# Shaping a minibinder against an antibiotic biosynthesis monooxygenase

Our target is an antibiotic biosynthesis monooxygenase from Pseudomonadota, possibly one domain of the full protein. The site consists of a helix, the loop after it, and a nearby helical patch.

Target sequence: MTSKVLTVVAQLTAKPGQEEELGRRLRNMIPPTRVEKGCINYDLHRSNDDPATWMFYENWESKEDLDAHIAAQHFTDFQKVKDEVLAKEMVVQYFSPIKGD

Starting minibinder, 84 residues: QEKKYQLEIAIWPDGDDIVFRAKVFDEETVEEVISLTVRVKKSSPNYEELKKKAENQKRPLVFIITESEIDIIFAKFLRIFAGQ

Predicted complex (target, then binder):
């Protein structure tokens, strides 16, 4: 059995007036996530065109590791109160890395 | 006065082993400063203590530390996992 790296792009959109607070909450998720089993990278970005739009670029050693991340308390704690800052549901896309050699 | 950093510690079982991972992040930039990952075998004197911590850990342990504390803390980690 081979574990396959899974790439995730997750887009989050802040409510009007909550752009900086969303960013603060997302930034706070970075340290606990980066110590998780299977986390290769967990990088927060902000849209240049729309200051309400934030994006995580992530790579996980396996889908199972991503599933564990989704169940982790720091992620579920964010989810429990997400309606305070999110204008709409998070948009998540999954990719497989392609070798460049 | 001294710059602050965030230490995150995760401990989890992986088969018969216990994995201990500690990372330090710059509090302002969230850049990783130092990282340590150790695989602890059943034969290690620390195994049972770490297994209990892994079973009870619902989220990473979090500490705010100073730059001077980083070297002290990581030296202690290395001693603990190298059998002192």
């Amino acid at each position: 059995m081979t574990s396959k790296v899974l790439t995730v792009v997750a887009q989050l959109t802040a409510k009007p007036g909550q752009e900086e607070e969303l960013g603060r909450r997302l930034r706070n998720m970075i340290p606990p996530t980066r110590v998780e089993k299977g986390c290769i990278n967990y990088d927060l970005h902000r849209s240049n065109d729309d200051p309400a739009t934030w994006m995580f670029y992530e790579n996980w050693e396996s889908k199972e590791d991503l599933d564990a991340h989704i169940a982790a308390q720091h992620f579920t704690d964010f989810q429990k109160v997400k309606d305070e800052v999110l204008a709409k549901e998070m948009v998540v896309q999954y990719f497989s890395p392609i070798k460049g050699d | 006065q001294e710059k602050k950093y965030q230490l995150e510690i995760a401990i989890w079982p992986d088969g018969d082993d216990i994995v201990f991972r500690a990372k330090v992040f710059d509090e302002e930039t969230v850049e990783e400063v130092i990282s340590l990952t150790v695989r602890v075998k059943k034969s290690s004197p620390n195994y049972e203590e770490l297994k209990k911590k892994a079973e009870n850990q619902k989220r990473p342990l979090v500490f705010i530390i100073t730059e001077s504390e980083i070297d002290i803390i990581f030296a202690k980690f290395l001693r603990i996992f190298a059998g002192q």

On the target, the helix presents R27, N28, I30, P31, P32, R34 and V35, the loop E36, K37 and C39, and the patch Q73 and H74, next to A72. All structures and binding effects here are model predictions, and experiments might show something different. Each mutant makes one change to the current lead, initially the starting design.

## The binder's first strand

Binder A10 rests against target V35. Does A10L strengthen the binder's hold? No, predicted binding gets much weaker. The mutant cannot be placed reliably on the target, so we can only suspect that branched leucine fits poorly here.

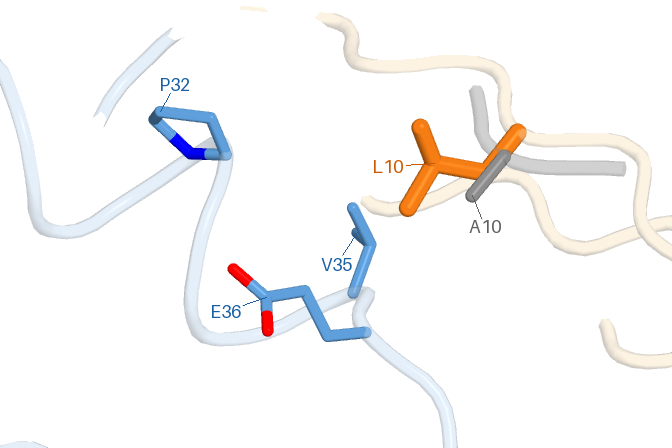
A10L overlaid on the lead's pose, with the old side chain gray, the new one orange, and target P32, V35 and E36 blue. Dashes in these pictures mark polar contacts in a single prediction; the discussion ignores those that don't recur across predictions.

Binder W12 lies against target K37. Does W12Q cost us anything? Yes, a great deal of predicted binding is lost. No dependable bound arrangement emerges, perhaps because glutamine offers no broad ring for lysine's hydrocarbon stem to lie along.

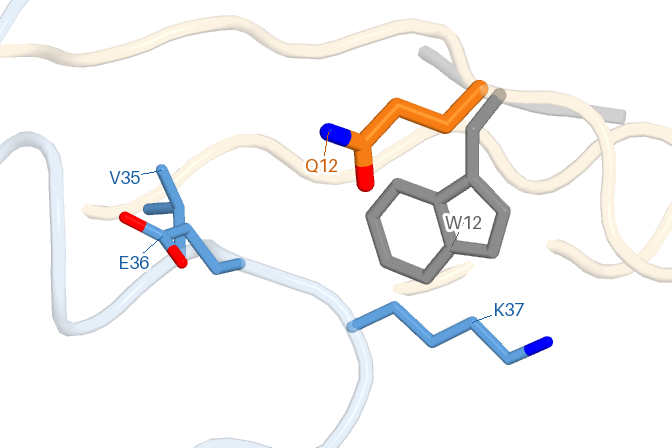
W12Q overlaid on the lead's pose, beside target V35, E36 and K37.

Binder Q6 touches target P31. Would Q6R make binding worse or better? Neither, by prediction, so we keep glutamine. Arginine also touches P31, suggesting that either stem can supply this contact.

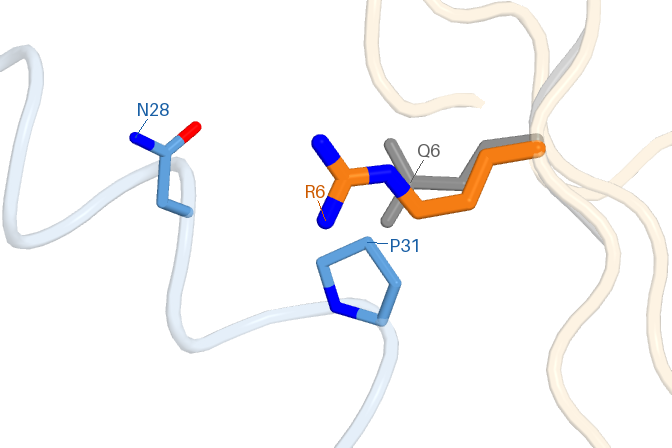
Q6R beside target N28 and P31.

Return to binder W12, against target K37. Does W12R tighten the grip? No, modelled binding is far weaker. The binder's placement becomes uncertain; plausibly the ring is missed, and a positive charge beside lysine is unwelcome.

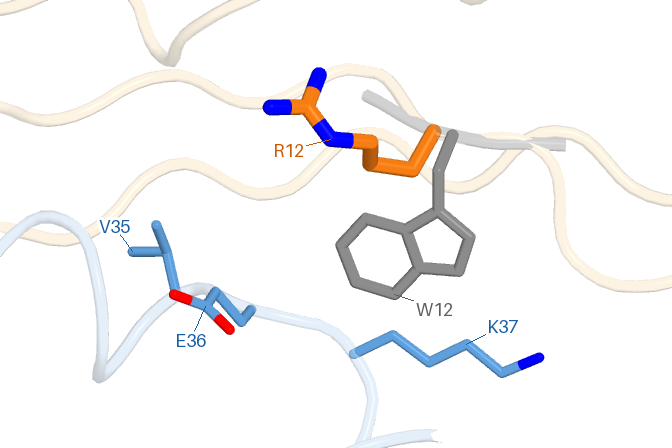
W12R overlaid on the lead's pose, beside target V35, E36 and K37.

Binder E8 sits against target P31, P32 and V35. Is there a price for E8P? No, predicted binding gains greatly, and this becomes the current lead. Proline contacts P31 and V35, while binder V62 picks up target P32. Binder K23 loses its hydrogen bond to the backbone of target R34, and binder R59 its salt bridge to target D77. Replacing a charge with a compact ring on this nonpolar surface probably outweighs those losses.

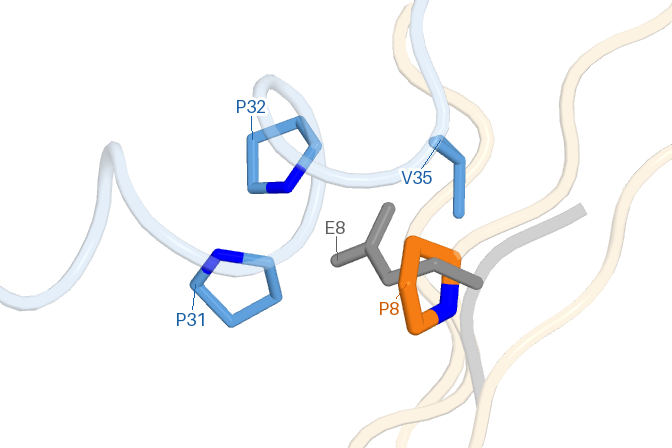
E8P beside target P31, P32 and V35.

With P8 in place, would A10M, at the alanine facing target V35, make binding worse or better? Better, the prediction says, and the current lead becomes E8P/A10M. Methionine keeps the V35 contact, binder F25 reaches target I30, and binder E32 forms a salt bridge with target R34. An unbranched, flexible chain may settle where leucine could not, although leucine was tried only alongside E8.

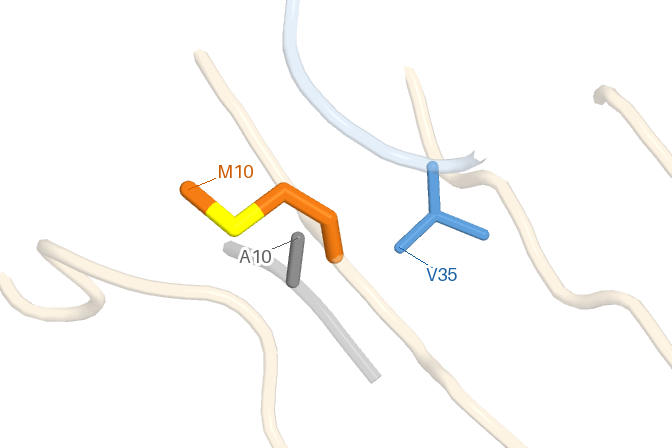
A10M beside target V35.

## The binder's second strand

Binder F25 covers target I30, P31 and R34. Does F25W strengthen the hold? No, computed binding falls sharply. Tryptophan touches the same residues, but binder V30 leaves target P31 and binder E32 loses its salt bridge. The larger ring may displace its neighbours.

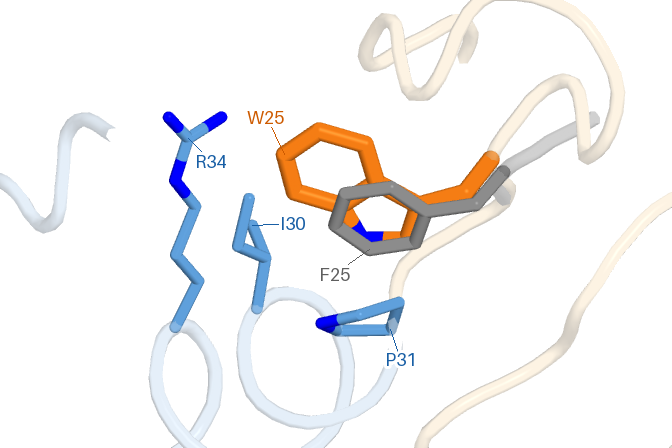
F25W beside target I30, P31 and R34.

Binder R21 leans on target V35. Does R21P cost us binding? Yes, the predicted loss is large. Proline still meets V35 and some contacts appear elsewhere, though binder F25 leaves target I30. Proline lacks a backbone amide hydrogen and may disrupt strand pairing here, however well it suits position 8.

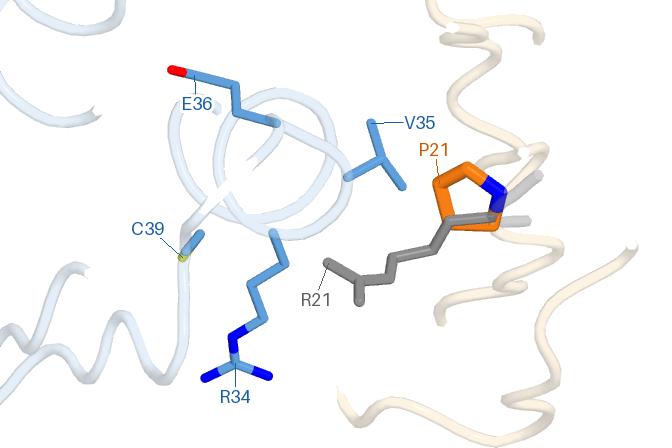
R21P beside target R34, V35, E36 and C39.

Suppose F25A removes the binder's ring from target I30, P31 and R34. Worse or better? Binding is predicted to be worse. Alanine reaches only P31, and binder E32's salt bridge disappears again. With both larger and smaller residues losing, phenylalanine seems well sized for this spot.

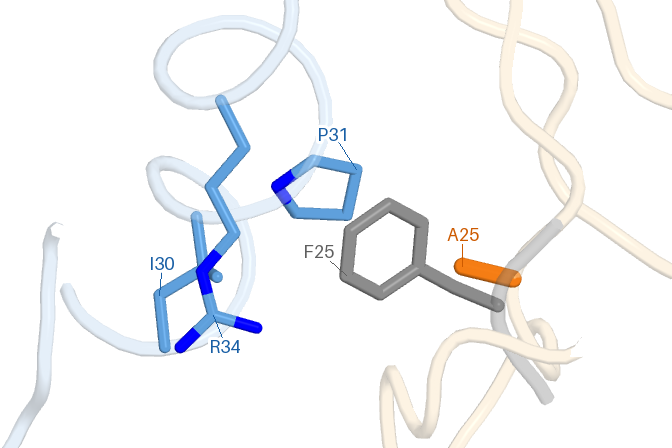
F25A beside target I30, P31 and R34.

## The binder loop beside the target helix

Binder V30 contacts target R27 and P31. Does V30R improve the grip? No, expected binding gets weaker. Arginine lies against R27 and hydrogen bonds to target N28, but gives up P31. The new bond apparently cannot repay the lost nonpolar contact and the closeness of like charges.

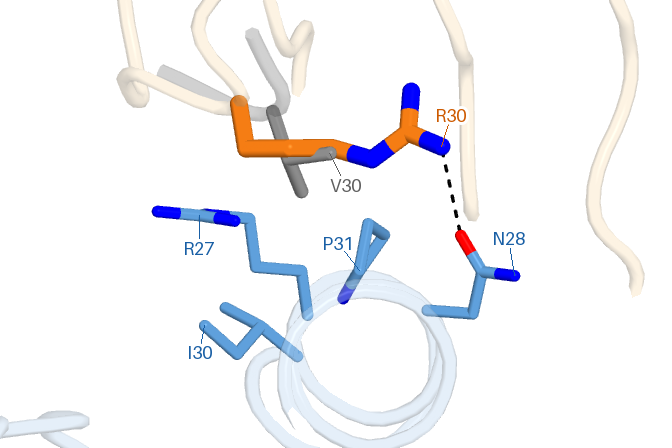
V30R beside target R27, N28, I30 and P31.

Binder T29 only grazes target R27. Do we lose anything with T29W? Yes, predicted binding drops. Tryptophan finds no lasting partner on the target, and binder F25 loses target I30. The bulk may unsettle the loop, but the contacts leave the cause unclear.

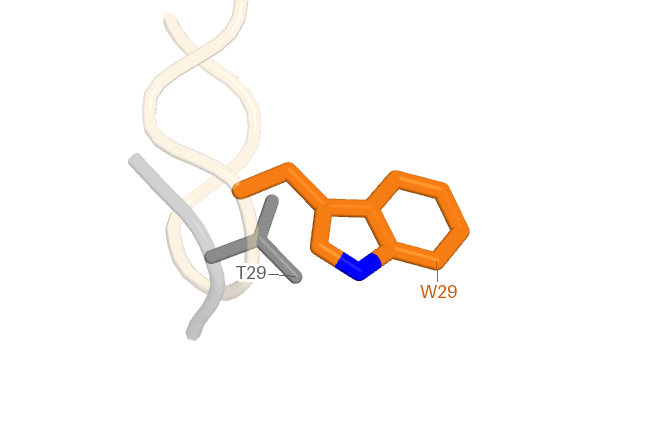
T29W, with no target residue near enough to be drawn.

Binder E32 pairs its charge with target R34. Would E32I hurt or help? It hurts predicted binding badly. Isoleucine makes no sustained target contact, while binder W12 loses target E36 and binder F25 loses target I30. The missing salt bridge is the likeliest cause.

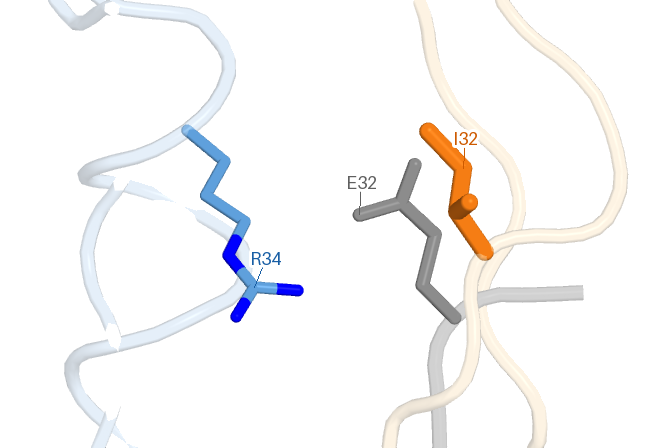
E32I beside target R34.

Does E32Y, replacing that same partner of target R34, strengthen the hold? No, modelled binding is again far weaker. Tyrosine merely brushes R34, and binder F25 and V30 shed contacts with the helix. Together, these mutants suggest that the position needs its negative charge.

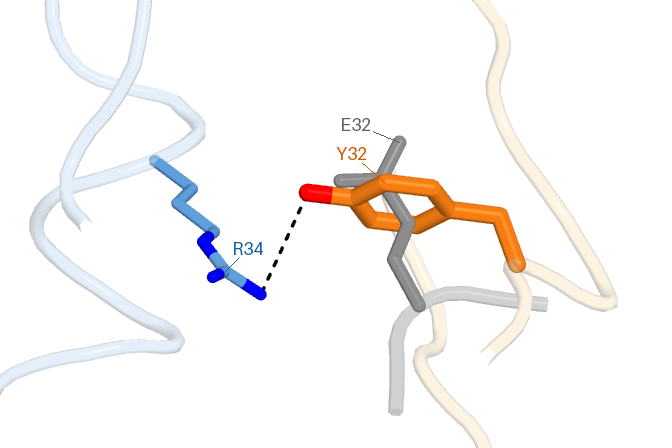
E32Y beside target R34, with the earlier binder overlaid on the mutant's pose.

## Where the target helix meets its loop

In the current lead, binder W12 touches target E36 and K37. Does W12F cost anything? No, predicted binding holds about level, and the lead keeps tryptophan. Phenylalanine retains K37 but not E36, and the backbone of binder P13 gains a hydrogen bond to K37. Set against glutamine and arginine, an aromatic ring appears to be what matters.

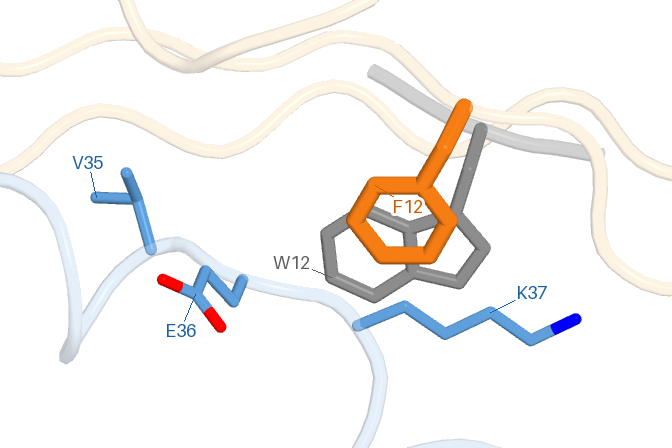
W12F beside target V35, E36 and K37.

Binder K23 lies across target R34 and V35. Would K23R leave us worse off or better? Far worse, in computed binding. Arginine keeps both contacts and adds a hydrogen bond to the R34 backbone, yet binder E32 loses its salt bridge and binder F25 loses target I30. The broader charged group may disturb the arrangement around R34.

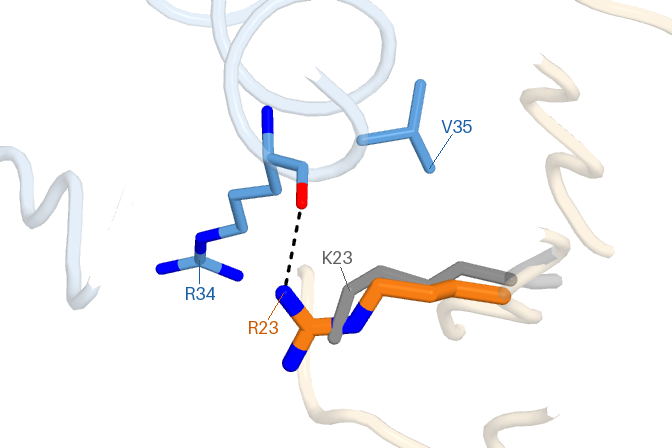
K23R beside target R34 and V35.

## The patch around target Q73

Binder R59, in a loop, scarcely reaches target Q73. Does R59N strengthen the binder's hold? Yes, predicted binding improves, and this becomes the current lead. Asparagine nestles against Q73 and hydrogen bonds to its backbone. Binder P60 also regains target H74, but so it does in several weaker mutants, making the short amide's own contacts the likelier explanation.

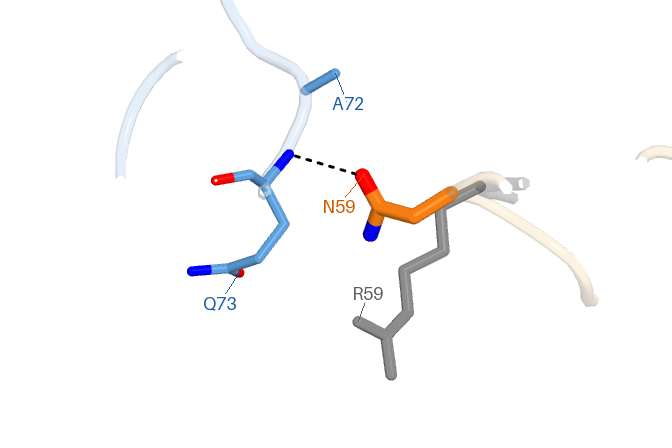
R59N beside target A72 and Q73.

## The whole interface

The best design overall is E8P/A10M/R59N, predicted to bind far better than the start, with a confidently modelled interface.

Its sequence: QEKKYQLPIMIWPDGDDIVFRAKVFDEETVEEVISLTVRVKKSSPNYEELKKKAENQKNPLVFIITESEIDIIFAKFLRIFAGQ

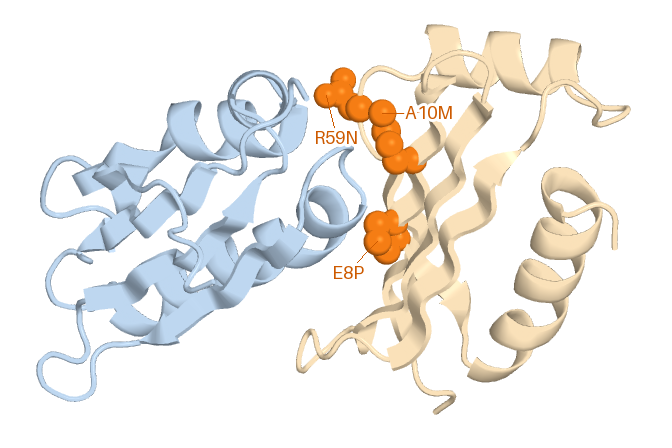
The final complex, with the target pale blue, the binder pale orange, and the side chains changed by E8P/A10M/R59N as orange spheres.

So what does this target want? The predictions favor nonpolar side chains fitted to the ridge formed by target I30, P31, P32 and V35. On the binder, that means proline at 8, flexible methionine at 10, phenylalanine at 25 and valine at 30, with P60 and V62 also in contact but never varied. Around that core, they favor an aromatic ring at 12 against target K37, glutamate at 32 and lysine at 23 beside target R34, arginine retained at 21, and a short polar amide at 59 for the backbone of target Q73.

They disfavor glutamate at binder position 8, arginine at 23 or 30, proline at 21, tryptophan at 29, and leucine at 10, at least alongside E8. They also argue against resizing position 25, removing the ring at 12, or dropping the charge at 32. Judge any new hydrogen bond by what its neighbours give up to make room for it.